# Side-chain substitutions in a minibinder against an XRE family regulator

The starting design was a 94-residue helical minibinder, modelled against an XRE family transcriptional regulator from Actinocatenispora, or possibly one domain of it.

Target sequence: MPNWEAVSVAMTDRMAELDLTQADVASKAGVALMTVRELQRNLTPRRRSPRTLAALSEALGWPRSRLEDLSNGDRGEEPTLPGTDVTRELGRLRQELAELSARVDAIEANGERSR

Starting design: SLLENVLAARRIADRLERYKRIDEADPAANGPRFSEEQRRQHRLRARQIREVAGGTMQLLVRMFALAGAMGAPPAIPRMIVALYEDLRRNFFPQ

In silico complex, binder last:
Amino acid sequence: MPNWEAVSVAMTDRMAELDLTQADVASKAGVALMTVRELQRNLTPRRRSPRTLAALSEALGWPRSRLEDLSNGDRGEEPTLPGTDVTRELGRLRQELAELSARVDAIEANGERSR
Amino acid sequence: SLLENVLAARRIADRLERYKRIDEADPAANGPRFSEEQRRQHRLRARQIREVAGGTMQLLVRMFALAGAMGAPPAIPRMIVALYEDLRRNFFPQ
Repeated sequence: MPNWEAVSVAMTDRMAELDLTQADVASKAGVALMTVRELQRNLTPRRRSPRTLAALSEALGWPRSRLEDLSNGDRGEEPTLPGTDVTRELGRLRQELAELSARVDAIEANGERSR
Repeated sequence: SLLENVLAARRIADRLERYKRIDEADPAANGPRFSEEQRRQHRLRARQIREVAGGTMQLLVRMFALAGAMGAPPAIPRMIVALYEDLRRNFFPQ
């Protein structure tokens, strides 16, 4: 039995990471919106074509085999996901923005003292 | 998420603009009778504000590149560009 729950979880997490809606993924992959919704929500657990899974994988920034591999129960050996560099850059940006915000705090504090 | 980072940059920009307006209204900035030390502190704060604005703009350039690499929804790059241009106009008008 294919593991469509693993596919659903992975798609949901990745779409949140990339700020993509179901419509965005459908457009990028060239598949019907309902197909994306059914897979993301695990609404109709049935076999999908390898071409459909490959297109969805690419739309999510993954190797073409990613979703098919997940459906076949390949979770005992978690592959390195293509989004790791994106995740690191998002974290670095968050840190640098926090540092800039702290500099604004310091500017505001100094302004109050000088008045 | 990328959107959260863009919104954080928006908040920094809003704070800088508000503080810039308060600082420009400060009598110490506008009067010939204030000490040279008060004038130096005002100039230092203005420089610091521009430095933070410039730093924020550099991070927006990185966010724009990331939006492209991630295939983010078109609204995200538009927000980034709009915010970048707001900062440029407000703090680097030339």

The binder's first two helices lay along a helical stretch of the target beginning near Val86. Binder Ile12, Leu16, Val52, Leu59, Met63 and Leu66 covered a hydrophobic stripe formed by target Leu90, Leu93, Leu97, Leu100 and Val104. Salt bridges ran alongside, including those from binder Arg15 to target Asp105 and Glu108, and from binder Glu51 to target Arg103.

Every structure was predicted and every effect came from comparing modelled interfaces, so nothing was measured. Each trial was built on and compared with the best design so far, called the reference.

## Trial 1: Asn5 to His, Tyr19 to Gln

Binder Asn5 hydrogen-bonded to the backbone of target Leu90 and lay against Leu97, while binder Tyr19 rested on target Ile107 and Glu108. With both replaced, predicted binding was stronger, and this variant became the reference.

His5 kept the hydrogen bond and touched target Leu90, Leu93, Arg94 and Leu97. Gln19 retained the tyrosine's partners. The histidine ring's broader packing may explain the gain, although neither substitution was tested alone.

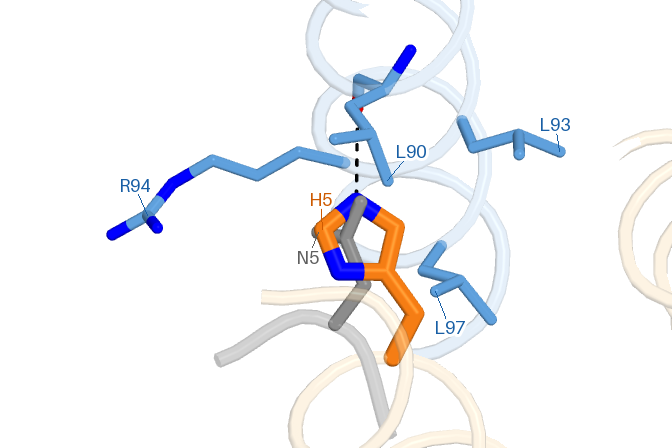
Asn5 to His beside target Leu90, Leu93, Arg94 and Leu97, with the old side chain gray, the new one orange and target residues blue. These views use one predicted model apiece and draw its polar contacts as dashes; the discussion ignores those that don't recur across predictions.

## Trial 2: His5 to Lys, Leu66 to Pro

Binder His5 and Leu66 both touched target Leu90, with Leu66 also covering Val86 and Glu89. Computed binding fell sharply.

The variant could not be placed reliably on the target. Proline lacks a backbone amide hydrogen and probably disrupted the binder's second helix, though the lysine may have contributed.

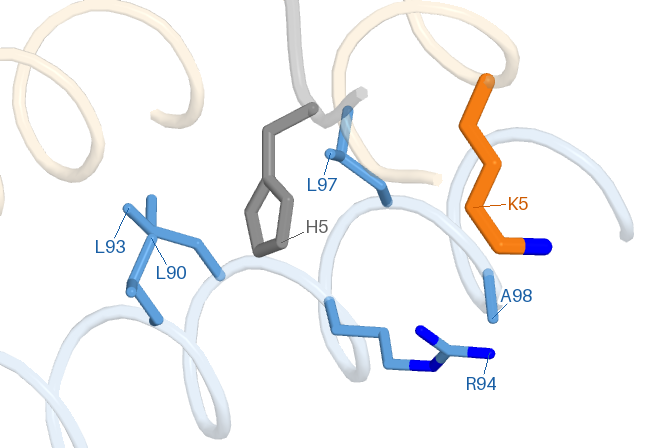
His5 to Lys near target Leu90, Leu93, Arg94 and Leu97, with the variant overlaid on the earlier pose.

## Trial 3: Arg45 to Ser, Met70 to Trp

In the reference, binder Arg45 hydrogen-bonded to the backbone of target Ile107, and binder Met70 sat on target Val86. The pair of substitutions made predicted binding much weaker.

The binder adopted another arrangement, with Trp70 against target Ile107 and residues 111 to 114, and Ser45 grazing target Leu90. Changing contacts at both ends of the interface may have removed what set its orientation.

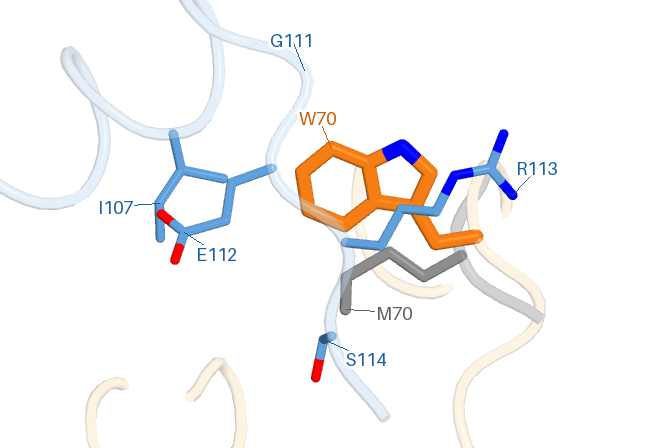
Met70 to Trp with target Ile107 and Gly111 to Ser114, the old binder overlaid on the new pose.

## Trial 4: Leu2 to Met, Leu66 to Phe

Binder Leu2 rested on target Leu90, which binder Leu66 contacted along with Val86 and Glu89. Computed binding went down.

Phe66 kept those partners, but Met2 only brushed the target and the binder shifted. Binder His5, Val52 and Arg62 lost packing against target Leu90, Leu100 and Leu93, respectively. The bulkier ring may have nudged the helices apart.

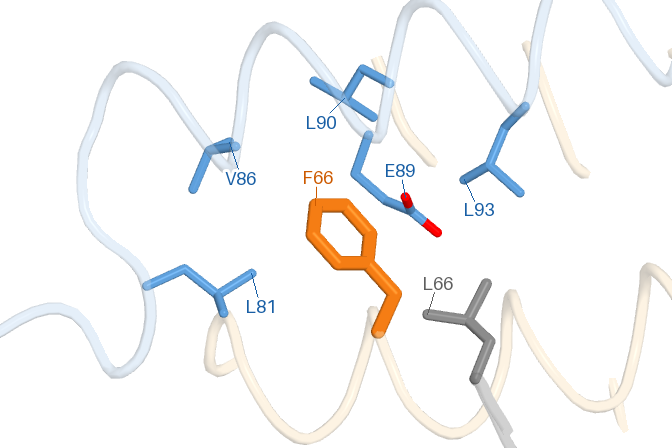
Leu66 to Phe among target Leu81, Val86, Glu89, Leu90 and Leu93.

## Trial 5: Ala9 to Gly, Leu66 to Phe

Binder Ala9 lightly touched target Leu97, and Leu66 occupied its patch on target Val86, Glu89 and Leu90. Predicted binding was weaker for this pair.

Phe66 held the patch, but the binder slipped and its Leu59 left target Leu100. Two losses sharing phenylalanine suggest that it fitted less well than leucine, though glycine could also have loosened the first helix.

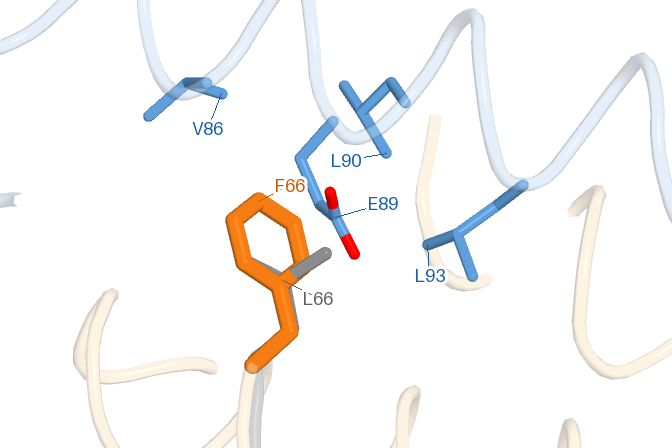
Leu66 to Phe beside target Val86, Glu89, Leu90 and Leu93, the old binder overlaid on the new pose.

## Trial 6: Val52 to Ala, Met63 to Gln

Binder Val52 packed against target Leu100 and Arg103, and binder Met63 against target Leu93 and Leu97. A large drop in computed binding followed.

Ala52 scarcely reached its partners, and Gln63 kept only Leu93. Binder Ala8 gained contact with target Leu97, but the Glu51 salt bridge and some packing by binder Leu2 and Leu59 disappeared. One smaller and one more polar side chain probably left the hydrophobic stripe poorly covered.

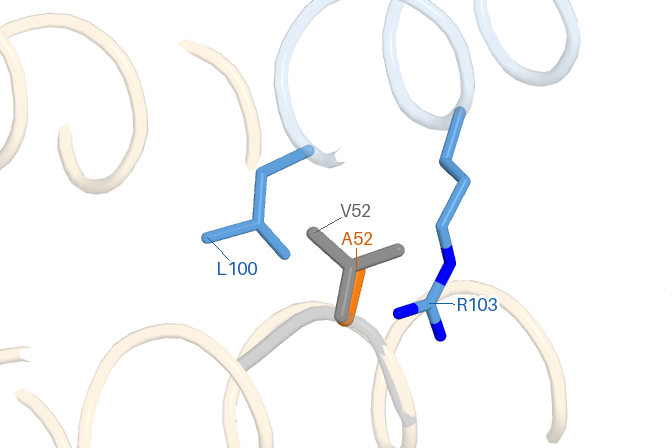
Val52 to Ala beside target Leu100 and Arg103, the old binder overlaid on the new pose.

## Trial 7: Arg45 to Glu, Val52 to Gln

Binder Arg45 bonded to the target's Ile107 backbone, and Val52 sat on target Leu100 and Arg103. Predicted binding became far weaker.

Glu45 only skimmed the target, and Gln52 retained Arg103 alone. Binder Gln19 left target Ile107, and the Glu51 salt bridge broke again. Glutamate cannot donate arginine's hydrogen bond, and glutamine is a poor partner for leucine, so both substitutions may have hurt.

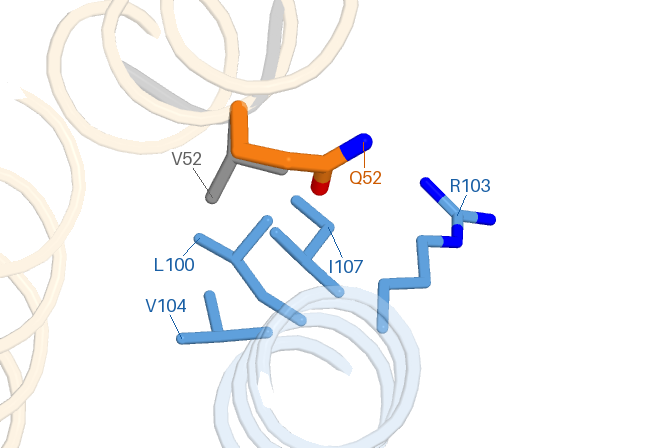
Val52 to Gln near target Leu100, Arg103, Val104 and Ile107, the old binder overlaid on the new pose.

## Trial 8: His5 to Leu, Asp26 to Glu

Binder His5 combined packing with a hydrogen bond to the target's Leu90 backbone, whereas binder Asp26 had no stable target contact. Computed binding was essentially unchanged, and the reference was kept.

Leu5 gave up Leu90 but still touched target Leu93, Arg94 and Leu97, while Glu26 found no partner. The hydrogen bond therefore seemed dispensable when hydrophobic packing took its place.

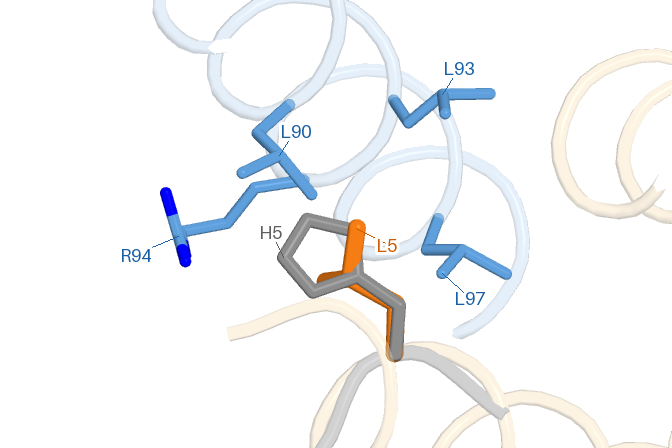
His5 to Leu with target Leu90, Leu93, Arg94 and Leu97, the old binder overlaid on the new pose.

## Trial 9: Gln19 to Asn, Arg45 to Ile

Binder Gln19 lay on target Ile107 and Glu108, close to where binder Arg45 met the Ile107 backbone. Computed binding went down steeply.

The binder docked differently, with Ile45 on target Pro82 and Asn19 brushing target residues 80 to 82. These shorter side chains perhaps could not hold the original site near Ile107.

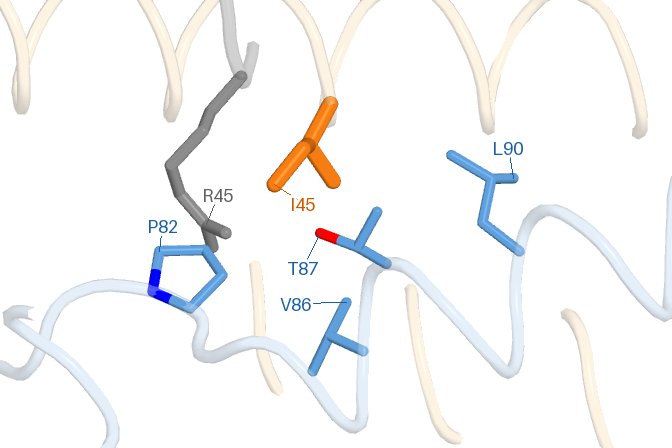
Arg45 to Ile near target Pro82, Val86, Thr87 and Leu90, the old binder overlaid on the new pose.

## Trial 10: His5 to Arg, Arg45 to Pro

Binder His5 and Arg45 each hydrogen-bonded to the target backbone, at Leu90 and Ile107 respectively. The variant was predicted to bind more weakly.

Arg5 preserved its bond and most packing, losing target Leu93. Pro45 made only glancing contact with target Asn110. The lost bond at position 45, or strain from proline within a helix, may account for the decline.

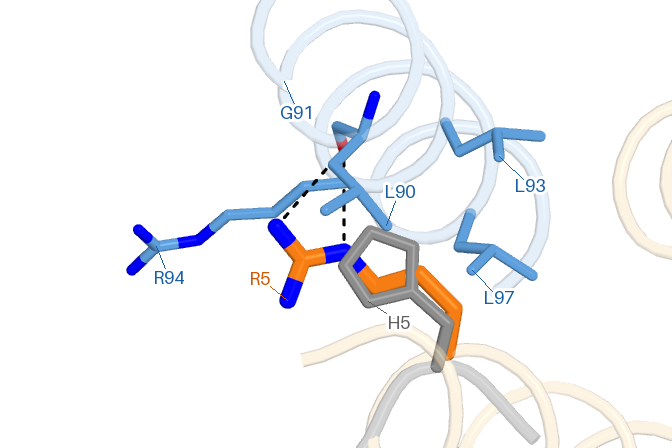
His5 to Arg beside target Leu90, Gly91, Leu93, Arg94 and Leu97.

## Trial 11: Pro27 to Ile, Gly54 to Phe

Neither binder Pro27 nor Gly54 made a lasting contact with the target. Computed binding went up, and both substitutions passed into the new reference.

Ile27 still had no partner, but Phe54 reached target Met34, Arg37 and Leu43, a patch outside the main stripe. Binder Gln41 and Arg45 gained hydrogen bonds to target Asn110, while binder Gln19 drew back from target Ile107 and Glu108. The ring's added nonpolar surface is a likely explanation, although an indirect effect of Ile27 cannot be excluded.

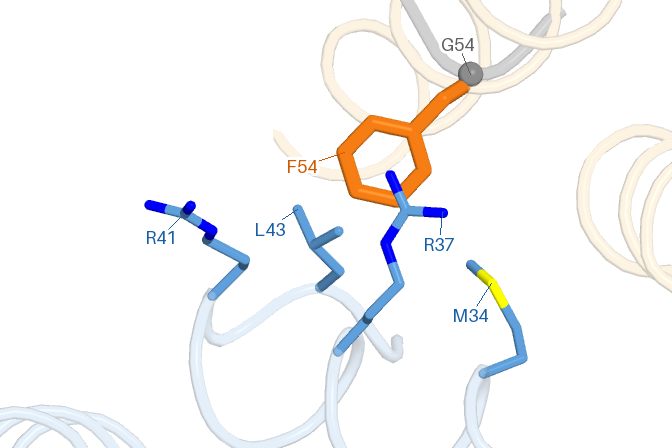
Gly54 to Phe with target Met34, Arg37, Arg41 and Leu43, the old binder overlaid on the new pose.

## Trial 12: His5 to Asn, Gln19 to Tyr

These substitutions restored two starting residues. Binder His5 still sat among target Leu90, Leu93, Arg94 and Leu97, while Gln19 now only grazed the region around target Ile107. Predicted binding was much weaker.

In a rearranged complex, Asn5 met target Leu100 and Arg103, and Tyr19 met target Glu89 and Leu93. This supported keeping the pair from trial 1. The contacts do not explain why residues compatible with the starting pose now displaced the binder.

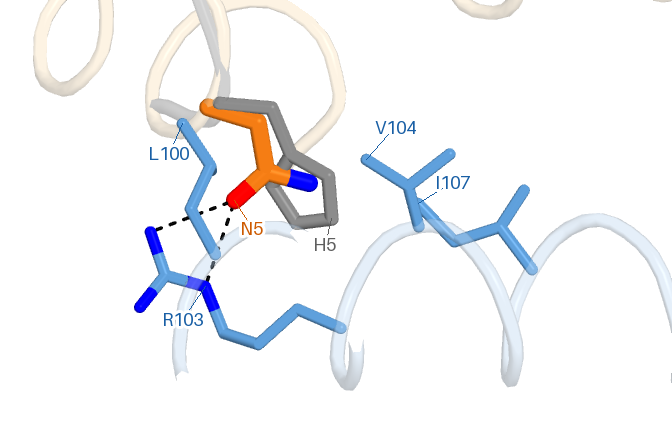
His5 to Asn near target Leu100, Arg103, Val104 and Ile107, the old binder overlaid on the new pose.

## Trial 13: Ala8 to Val, Ala75 to Glu

Binder Ala8 was in marginal contact with target Leu97, and Ala75, in the binder's third helix, had no steady partner. Predicted binding stayed about level, so neither substitution was carried forward.

Val8 packed against Leu97, but binder Arg15 lost its hydrogen bond to target Ser101, and the two effects may have cancelled. Glu75 remained unengaged.

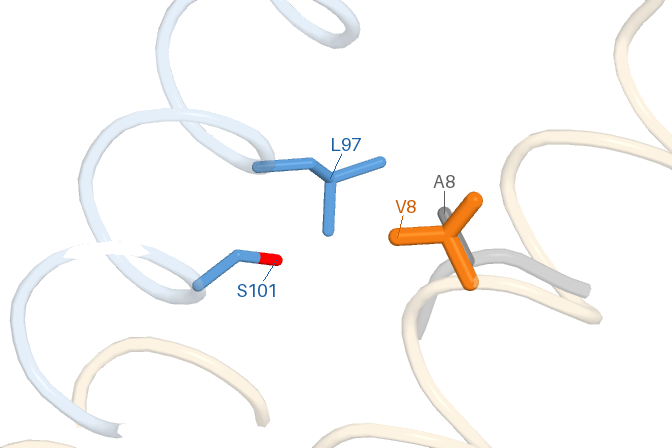
Ala8 to Val beside target Leu97 and Ser101.

## Trial 14: Gln19 to Glu, Ala69 to Leu

Binder Gln19 lay loosely near target Ile107 and Glu108, and binder Ala69 touched target Leu81. Together the substitutions lowered computed binding.

The binder settled in another orientation, with Leu69 brushing target Arg115 and Glu19 near the like-charged target Asp13 and Glu89. Repulsion from Glu108 or crowding at Leu81 might have disfavored the earlier arrangement.

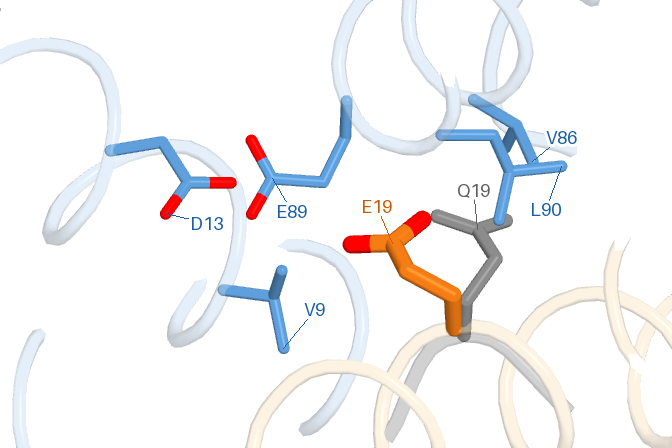
Gln19 to Glu near target Val9, Asp13, Val86, Glu89 and Leu90, the old binder overlaid on the new pose.

## Trial 15: Ile12 to His, Leu16 to Ile

Binder Ile12 covered target Leu100 and Ser101, and binder Leu16 covered target Val104. Predicted binding weakened greatly.

No dependable placement of the binder emerged. A polar ring probably suited this hydrophobic stretch poorly, and isoleucine's branching close to the backbone may also have disturbed the fit.

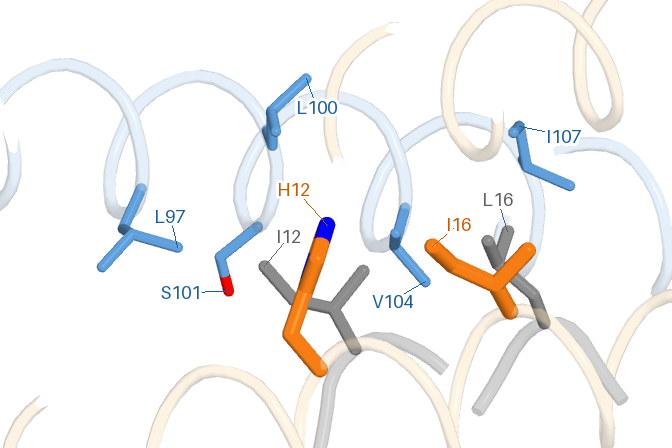
Ile12 to His and Leu16 to Ile near target Leu97, Leu100, Ser101, Val104 and Ile107, with the variant overlaid on the earlier pose.

## Trial 16: Arg45 to Leu, Leu66 to Asn

Binder Arg45 now packed against target Ile107 and Gly111 and hydrogen-bonded to Asn110 and Ser114. Binder Leu66 remained on target Val86, Glu89 and Leu90. Computed binding dropped by a wide margin.

The two positions effectively traded ends, with Leu45 on target Val86 and Thr87, and Asn66 at target Ile107 and Glu108. Each substitution plausibly mismatched its original site, one removing hydrogen bonds and the other hydrophobic packing.

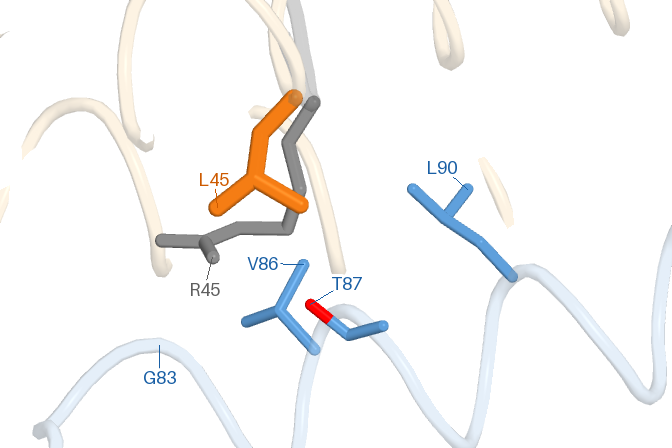
Arg45 to Leu near target Gly83, Val86, Thr87 and Leu90, the old binder overlaid on the new pose.

## The final design

The best design came from trial 11 and carried Asn5 to His, Tyr19 to Gln, Pro27 to Ile and Gly54 to Phe. Its interface was modelled with confidence, and its predicted binding was stronger than the starting design's.

Final sequence: SLLEHVLAARRIADRLERQKRIDEADIAANGPRFSEEQRRQHRLRARQIREVAFGTMQLLVRMFALAGAMGAPPAIPRMIVALYEDLRRNFFPQ

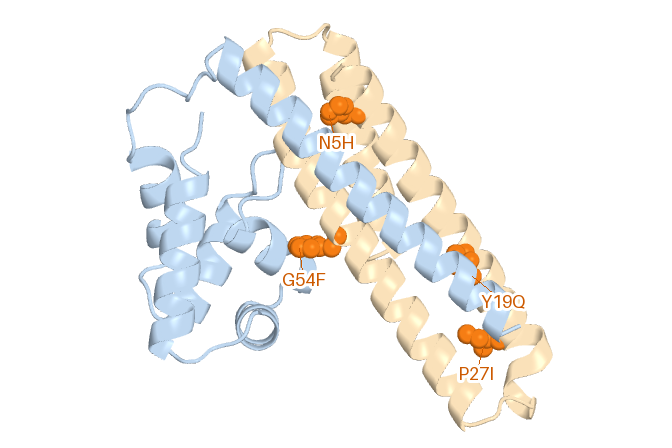
The final complex, with the target pale blue, the binder pale orange and side chains that differ from the start as orange spheres.

## What this target wants from a binder

The predictions favor close aliphatic packing along the target's stripe from Val86 to Ile107, supplied by binder Ile12, Leu16, Val52, Leu59, Met63 and Leu66. Position 5 appears to need broad packing, from histidine or leucine. Along the edges, the models retain binder Arg15, Glu51 and Arg62 opposite complementary charges, and favor a long hydrogen-bond donor, arginine, at position 45.

They also favor covering the target's second patch around Met34 and Leu43 with a large hydrophobic side chain such as Phe54. In the final model, binder Met57, Val61 and Tyr84 share that patch, while binder Glu85 and Arg88 form salt bridges with target Arg46 and Glu38.

The predictions argue against proline within the second helix, smaller or polar residues at positions 12, 52, 63 and 66, phenylalanine at 66, and a negative charge at 19. Because substitutions always came in pairs, these preferences for single positions remain inferences.